# A nanobody against cytochrome c oxidase subunit 6B1

The target, cytochrome c oxidase subunit 6B1: MAEDMETKIKNYKTAPFDSRFPNQNQTRNCWQNYLDFHRCQKAMTAKGGDISVCEWYQRVYQSLCPTSWVTDWDEQRAEGTFPGKI

The starting nanobody, numbered sequentially like the target: QVQLQESGGGLVQAGGSLRLSCAASGRTIDDYFMGWFRQAPGKEREFVATIYGGGGTTYYTDSVKGRFTISRDNAKNTVYLQMNSLKPDDTAVYYCAAHPNYFLIRSGSEGGGYWGQGTQVTVSS

In silico complex, binder last:
């Protein structure tokens, strides 16, 4: 993954709806909910908080994100190469 | 690319104790929720306990609270399940699991996680 998903989303914002890329909103929602889940989980584990408040983010990204993207991102976080700020 | 190997199972009398170990290799457990599951014959696999490898936060299913303790030794990259006051109903194959997502370790989902081969615990009455 040479380019992160947030950068890909920015590269498509030139006009209102662009029919060549009809899934742009779901792609952005996938990425943002993946980030928000891991930010939420990290914050809750660090302070001993209730991780259950993070559940919605993980339900959304599990629903919207391709499995291969999630697998790659999980691997990148484990290796320290994930492009998102968590 | 995390491999998990359980050990410590065996036959024990009711009221007895066992300590299960789960040795991880390939990556450190620091960023994973490590969990124990069990499956009795003819039943679905059930969650037993989990611990966050980076912070020690623990969760237990109700039927084992006060009797089982999950712990970690990050220097050995190993998680333990101390099982006290064992009952015949605790008889099962016990599995170790690792997942970076708390909700997926809690549900026992196989997607994106790592599982050991299991160790048999038998509690005789």
């Amino acid at each position: 993954m040479a380019e992160d998903m947030e950068t890909k989303i920015k590269n498509y914002k030139t006009a209102p709806f662009d029919s060549r890329f009809p899934n742009q909103n779901q792609t952005r929602n996938c990425w943002q909910n993946y980030l928000d889940f891991h930010r939420c989980q990290k914050a809750m584990t660090a302070k001993g908080g209730d991780i259950s408040v993070c559940e919605w983010y993980q339900r959304v990204y599990q629903s919207l994100c391709p499995t291969s993207w999630v697998t790659d991102w999980d691997e990148q976080r484990a290796e320290g190469t994930f492009p998102g700020k968590i | 690319q995390v491999q998990l190997q359980e050990s410590g199972g065996g036959l024990v009398q009711a009221g007895g104790s066992l300590r299960l170990s789960c040795a991880a290799s390939g990556r450190t457990i620091d960023d994973y929720f490590m969990g124990w599951f069990r499956q009795a014959p003819g039943k679905e696999r059930e969650f037993v306990a989990t611990i966050y490898g980076g912070g020690g936060t623990t969760y237990y299913t109700d039927s084992v609270k006060g009797r089982f303790t999950i712990s970690r030794d990050n220097a050995k990259n190993t998680v333990y399940l101390q099982m006290n006051s064992l009952k015949p109903d605790d008889t099962a194959v016990y599995y170790c699991a690792a997942h970076p997502n708390y909700f997926l370790i809690r549900s026992g989902s196989e997607g994106g996680g790592y599982w050991g081969q299991g160790t048999q615990v038998t509690v005789s009455s």

All structures and binding effects described here were computed, and none was measured.

## CDR1 and CDR3 at the target's helices

The first design changed the nanobody's arginine 27 to asparagine. This CDR1 arginine formed salt bridges with the target's Glu75 and Glu79 and lay against its Ala78. Predicted affinity fell, and the complex could not be modelled reliably. A short, neutral amide presumably could not replace those ion pairs.

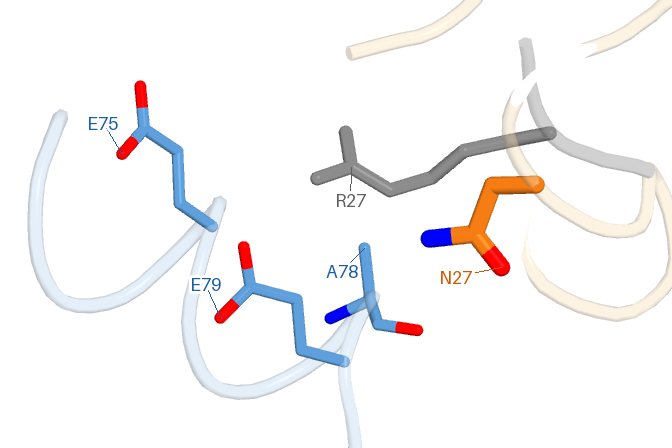
Arginine 27 to asparagine near Glu75, Ala78 and Glu79, with the old side chain gray, the new one orange and target residues blue. Each close-up shows one of several predicted models, with close polar atoms joined by dashes; the text counts only contacts that most of the models share.

Next came phenylalanine 103 to alanine, in CDR3. The ring had rested among the target's Phe37, Ile51, Ser52, Cys54, Glu55 and Gln58. The calculation strongly disfavored this design and gave no dependable pose. A methyl group probably left most of that surface uncovered.

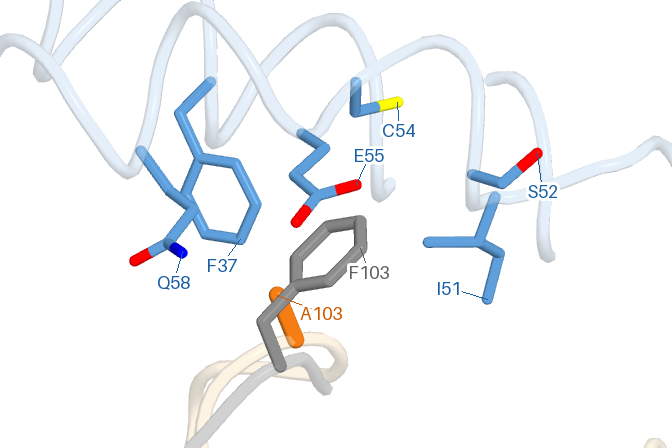
Phenylalanine 103 to alanine, overlaid on the earlier pose, with target Phe37, Ile51 and their neighbors.

Phenylalanine 33 to threonine replaced a CDR1 ring lying across the target's Gln41, Thr45 and Ile51. A much weaker binder was expected, and its placement was uncertain. Threonine was likely too small to span that patch.

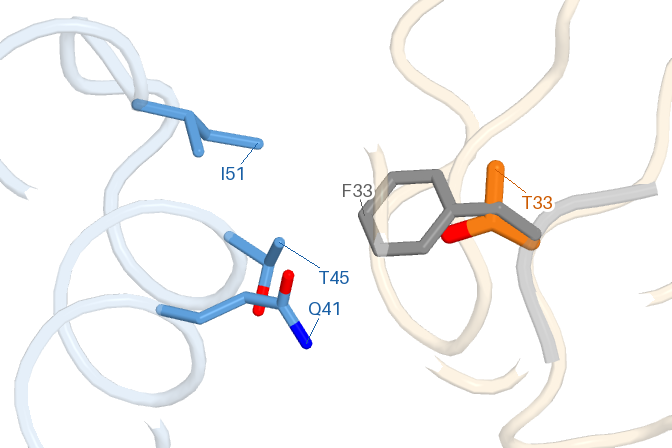
Phenylalanine 33 to threonine, overlaid on the earlier pose, with target Gln41, Thr45 and Ile51.

One design combined tyrosine 102 to histidine with leucine 104 to phenylalanine. Tyr102 touched the target's Ile51 and hydrogen-bonded through its backbone to Gln41, while Leu104 grazed Gln58 and Gln62. The pair was predicted to be very damaging, leaving no trustworthy pose. A more polar ring at 102 or extra bulk at 104 could have been responsible.

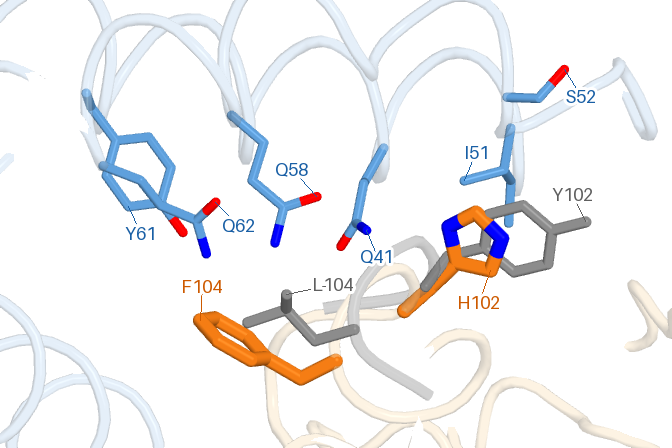
Tyrosine 102 to histidine and leucine 104 to phenylalanine, near target Gln41, Ile51, Gln58 and Gln62.

Asparagine 101 to alanine trimmed a CDR3 side chain that met the target's Phe37 and hydrogen-bonded to Tyr61. Predicted affinity fell steeply, and the binding mode became unclear. Alanine has no side-chain donor or acceptor, which suggested that the amide mattered.

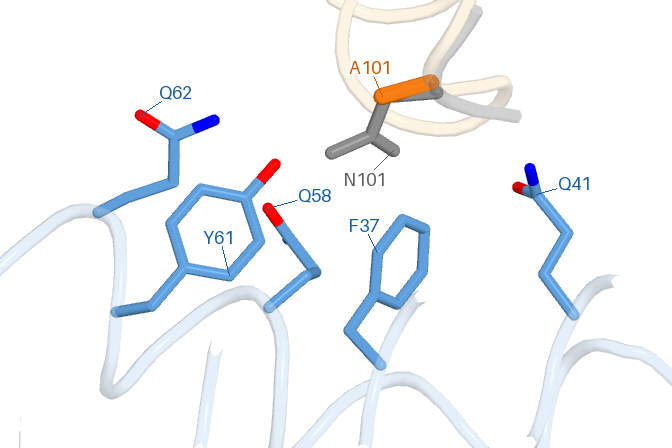
Asparagine 101 to alanine, overlaid on the earlier pose, with target Phe37, Gln58 and Tyr61.

## CDR2 beside the target's Thr45

Threonine 57 to valine altered a residue that only brushed the target's Thr45. The substitution was computed to be favorable, and this design became the incumbent. Val57 settled against both Thr45 and Ile51. Exchanging a hydroxyl for a methyl preserved the shape and probably suited these largely nonpolar surfaces better.

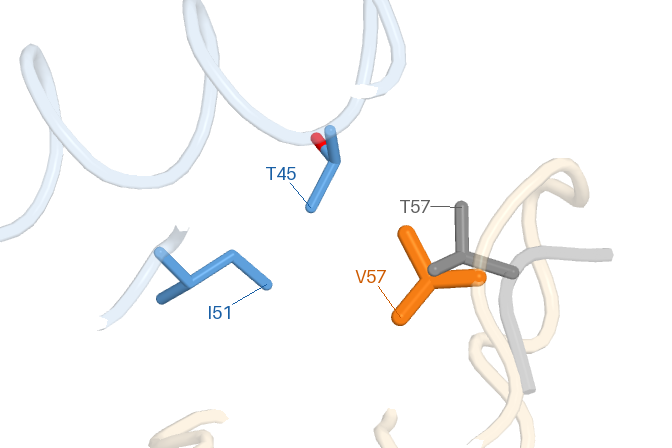
Threonine 57 to valine, with target Thr45 and Ile51.

## The acidic helix and the CDR3 contacts

With Val57 in place, arginine 27 to tyrosine put a ring where the charge had paired with the target's Glu75 and Glu79. The calculation disfavored it heavily and could not place the nanobody with confidence. In this setting, the ring apparently did not make up for the salt bridges.

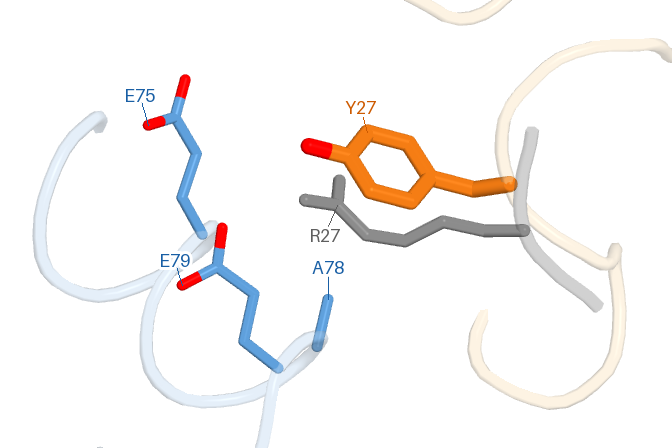
Arginine 27 to tyrosine, with target Glu75, Ala78 and Glu79.

Tyrosine 32 to serine was paired with tyrosine 102 to leucine. The former tyrosine skimmed the target's Ala78, and the latter engaged Gln41 and Ile51. This was expected to be a far weaker binder, with no reliable pose. Both sites lost aromatic surface, but their effects could not be separated.

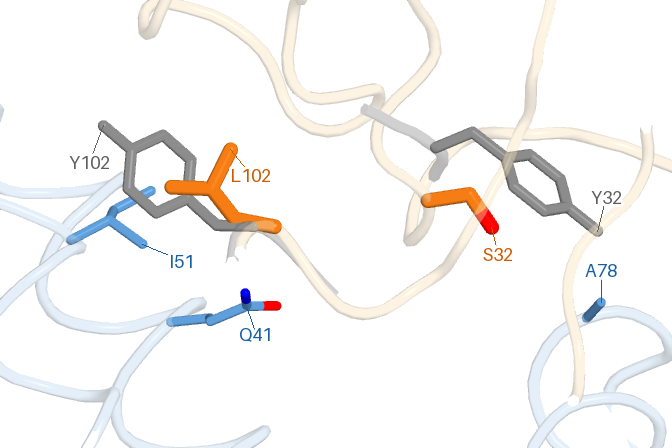
Tyrosine 32 to serine and tyrosine 102 to leucine, with target Gln41, Ile51 and Ala78.

Arginine 27 to histidine, at the contact with the target's glutamates, came with proline 100 to tyrosine, where the backbone hydrogen-bonded to Gln41. Predicted affinity dropped sharply. Tyr100 kept that bond and reached Ala78, but His27 made no salt bridges and only grazed Ala78. The lost charge, the loss of proline's rigidity, or both may have outweighed the added contact.

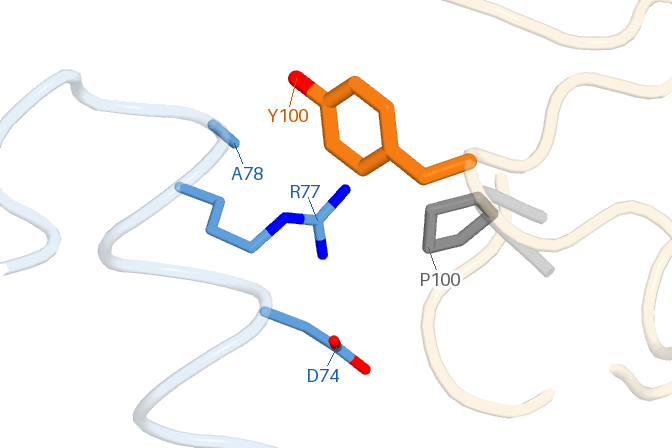
Proline 100 to tyrosine, with target Asp74, Arg77 and Ala78.

Arginine 27 to lysine retained the positive charge that had met the target's Glu75 and Glu79. It was computed to be unfavorable. Lys27 engaged neither glutamate and made only glancing contact with Ala78. Charge alone seemed insufficient, perhaps because lysine lacks arginine's reach and broad hydrogen-bonding head.

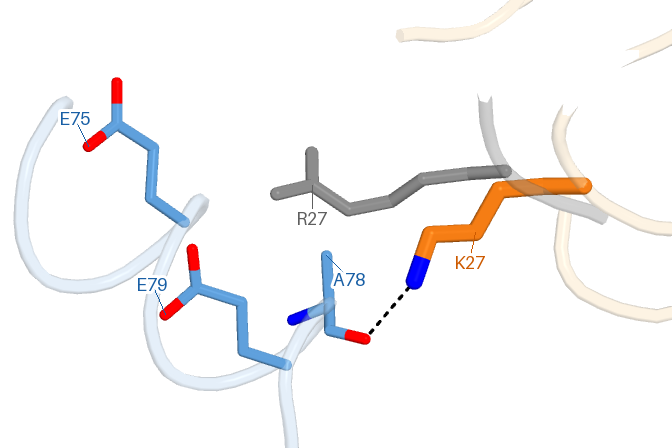
Arginine 27 to lysine, with target Glu75, Ala78 and Glu79.

Arginine 27 to tyrosine then appeared alongside phenylalanine 103 to leucine, altering both the glutamate contact and the ring seated by the target's Phe37 and Ile51. The combination was predicted to be highly damaging, and its pose was unresolved. Since Tyr27 alone had fared badly, this said little about leucine.

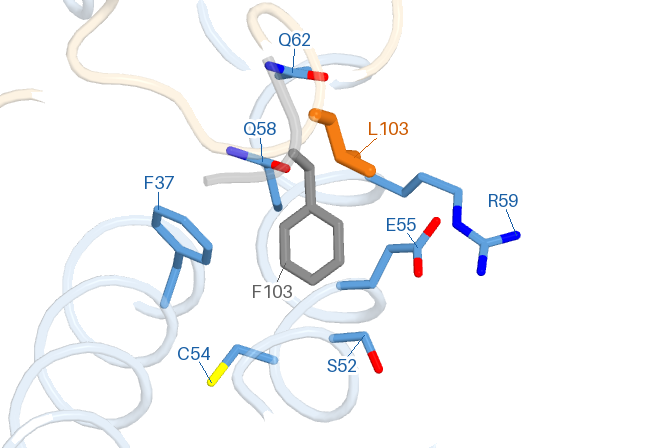
Phenylalanine 103 to leucine, with target Phe37, Cys54, Glu55, Gln58 and nearby residues.

Another design joined arginine 27 to tyrosine with leucine 104 to valine. The arginine had bridged to the target's Glu75 and Glu79, and the leucine had lightly touched Gln58 and Gln62. Predicted affinity rose, and the incumbent now carried both substitutions. Tyr27 lay against Ala78 and Glu79, while Val104 just reached Gln62. The nanobody's Asp31 gained a salt bridge to Arg77, and its Tyr32 pressed on Ala78 and hydrogen-bonded to the Asp74 backbone. Meanwhile, Val57 lost contact with Ile51, and Phe103 with Cys54.

Valine was the only difference from the design with Tyr27 alone, yet its own contact was too slight to explain the reversal. It may have let the nanobody shift into a position that suited the tyrosine.

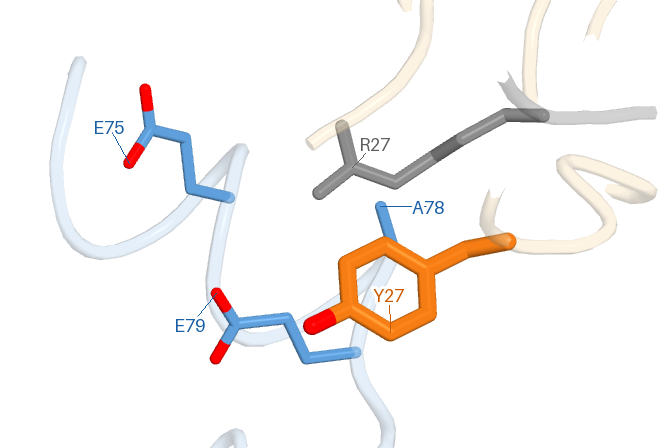
Arginine 27 to tyrosine, with target Glu75, Ala78 and Glu79.

## Around the target's Ala78 and Gln58

Isoleucine 29 to leucine moved the branch point of a CDR1 side chain that by then rested on the target's Ala78. The calculation favored it, making this the incumbent. Leu29 touched Ala78 less, but the nanobody's Asn101 gained a hydrogen bond to Gln58. The benefit was probably indirect, through a small adjustment of the loops.

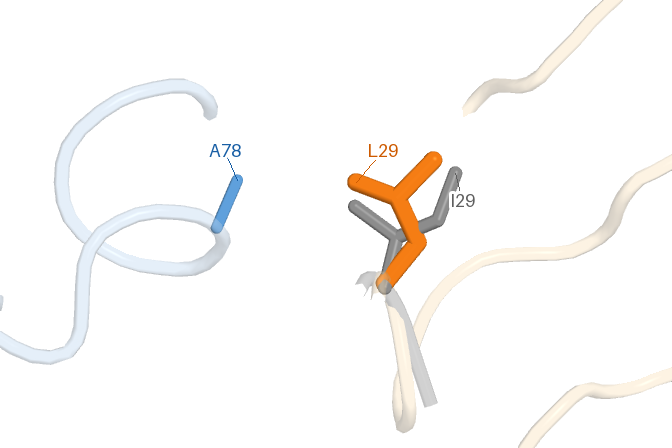
Isoleucine 29 to leucine, with target Ala78.

Tyrosine 27 to lysine was combined with histidine 99 to alanine. The tyrosine had covered the target's Ala78 and Glu79, and the histidine sat at the edge of Asp74. A far weaker binder was expected, and no convincing pose emerged. The cause could have been lost ring contact, lost support for CDR3, or both.

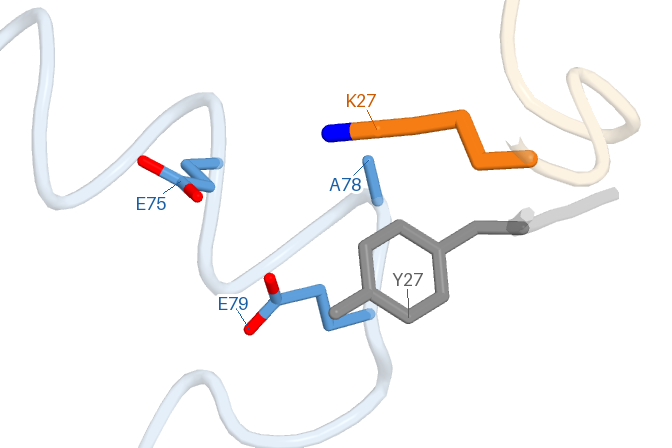
Tyrosine 27 to lysine, with target Glu75, Ala78 and Glu79.

Tyrosine 32 to lysine replaced the residue that lay on the target's Ala78 and bonded to the Asp74 backbone. Predicted affinity fell. Lys32 bonded to the Arg77 backbone instead and lay along Arg77 and Ala78. The nanobody's Asp31 moved its salt bridge from Arg77 to Lys42, while Tyr27 left Glu79 and Phe33 left Thr45. The rearranged CDR1 evidently fitted less well despite its new polar contacts.

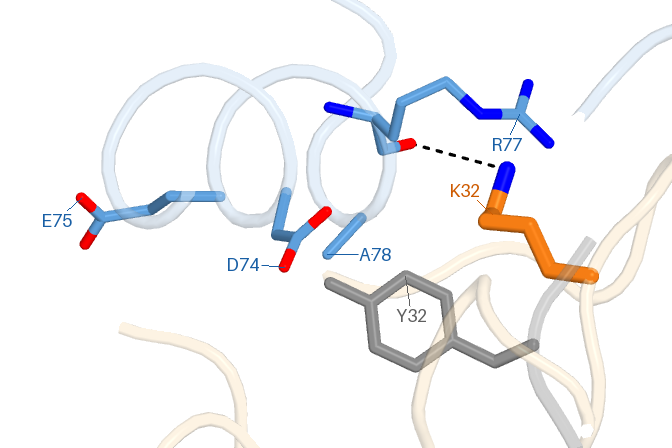
Tyrosine 32 to lysine, with target Asp74, Glu75, Arg77 and Ala78.

Phenylalanine 103 to arginine placed a charge where the ring met the target's Phe37, Ile51, Ser52, Glu55 and Gln58. It was computed to be highly unfavorable, with the pose left in doubt. Even with Glu55 nearby, this site seemed to need a broad nonpolar face, which neither arginine nor alanine offered.

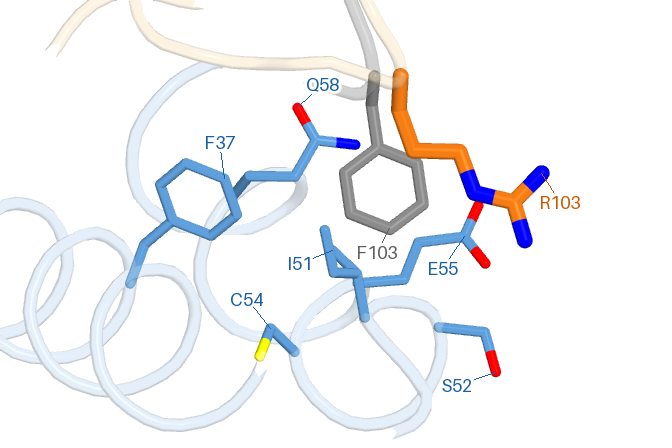
Phenylalanine 103 to arginine, overlaid on the earlier pose, with target Phe37, Ile51, Glu55 and their neighbors.

Tyrosine 32 to isoleucine put a branched aliphatic group in place of the phenol that touched the target's Ala78 and Asp74. The calculation strongly disfavored it. Ile32 kept the Ala78 contact but made no hydrogen bond, and Asn101 lost its bond to Gln58. New contacts of the nanobody's His99 with Asp74 and Pro100 with Arg77 did not compensate. Lysine had fared less badly, suggesting that reaching the target's backbone with a hydrogen bond mattered here.

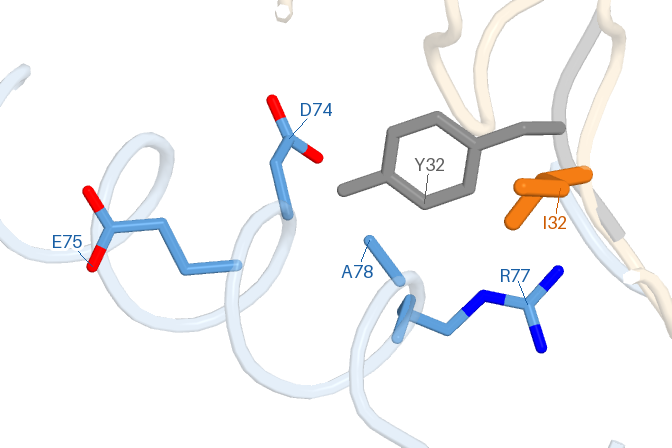
Tyrosine 32 to isoleucine, with target Asp74, Glu75, Arg77 and Ala78.

Tyrosine 27 to arginine restored the original residue where the ring lay on the target's Ala78 and Glu79. The reversion was predicted to be severely damaging. Arg27 touched Ala78 without recovering either salt bridge, and Asn101 again lost its bond to Gln58. With Val104 and Leu29 present, the geometry that had suited arginine was apparently gone.

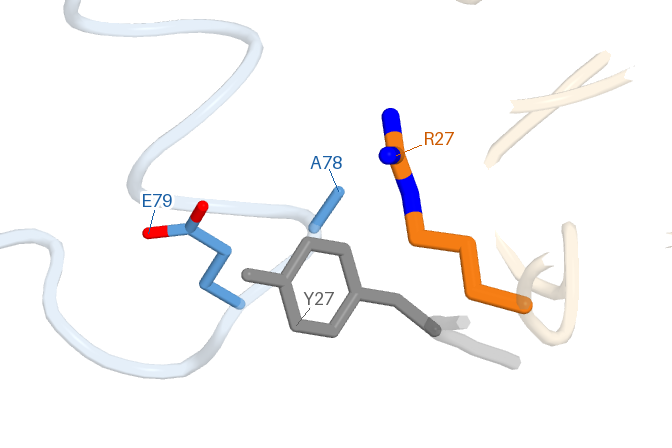
Tyrosine 27 to arginine, with target Ala78 and Glu79.

## The interface as a whole

The best design carried Tyr27, Leu29, Val57 and Val104. It was expected to be a far stronger binder than the starting nanobody, and its interface was modelled with confidence.

Its sequence: QVQLQESGGGLVQAGGSLRLSCAASGYTLDDYFMGWFRQAPGKEREFVATIYGGGGVTYYTDSVKGRFTISRDNAKNTVYLQMNSLKPDDTAVYYCAAHPNYFVIRSGSEGGGYWGQGTQVTVSS

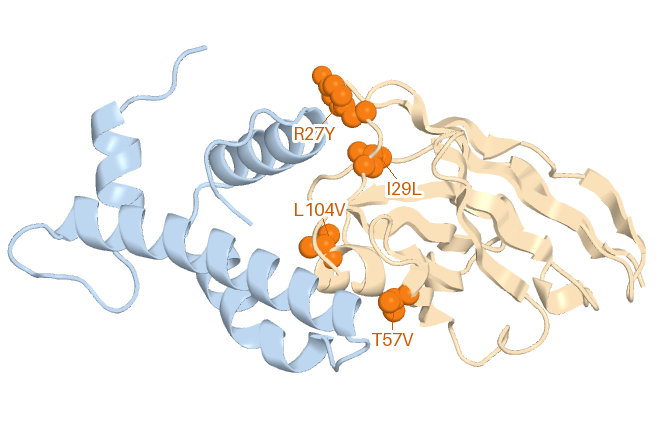
The final complex, with the target pale blue, the nanobody pale orange and the substituted side chains as orange spheres.

The predictions favored aromatic cover over the target's Phe37, Thr45 and Ile51, supplied chiefly by the nanobody's Phe103 and Phe33, with a small nonpolar residue at 57. They also favored an amide at 101, able to hydrogen-bond to the target's Tyr61 and Gln58. The backbones of the nanobody's Pro100 and Tyr102 held Gln41, although those side chains were only changed in pairs, so their individual roles remained uncertain.

Along the target's helix from Asp74 to Glu79, the calculation preferred tyrosine at 32 and leucine over isoleucine at 29, with the nanobody's Asp31 paired to Arg77. Position 27 depended on context: arginine was favored with Leu104, and tyrosine with Val104 and Leu29.

The predictions argued against shrinking residues 33, 101 or 103, putting a positive charge at 103, or removing the hydrogen-bonding group at 32. Nor did they reward lysine simply for sitting near the target's acidic residues.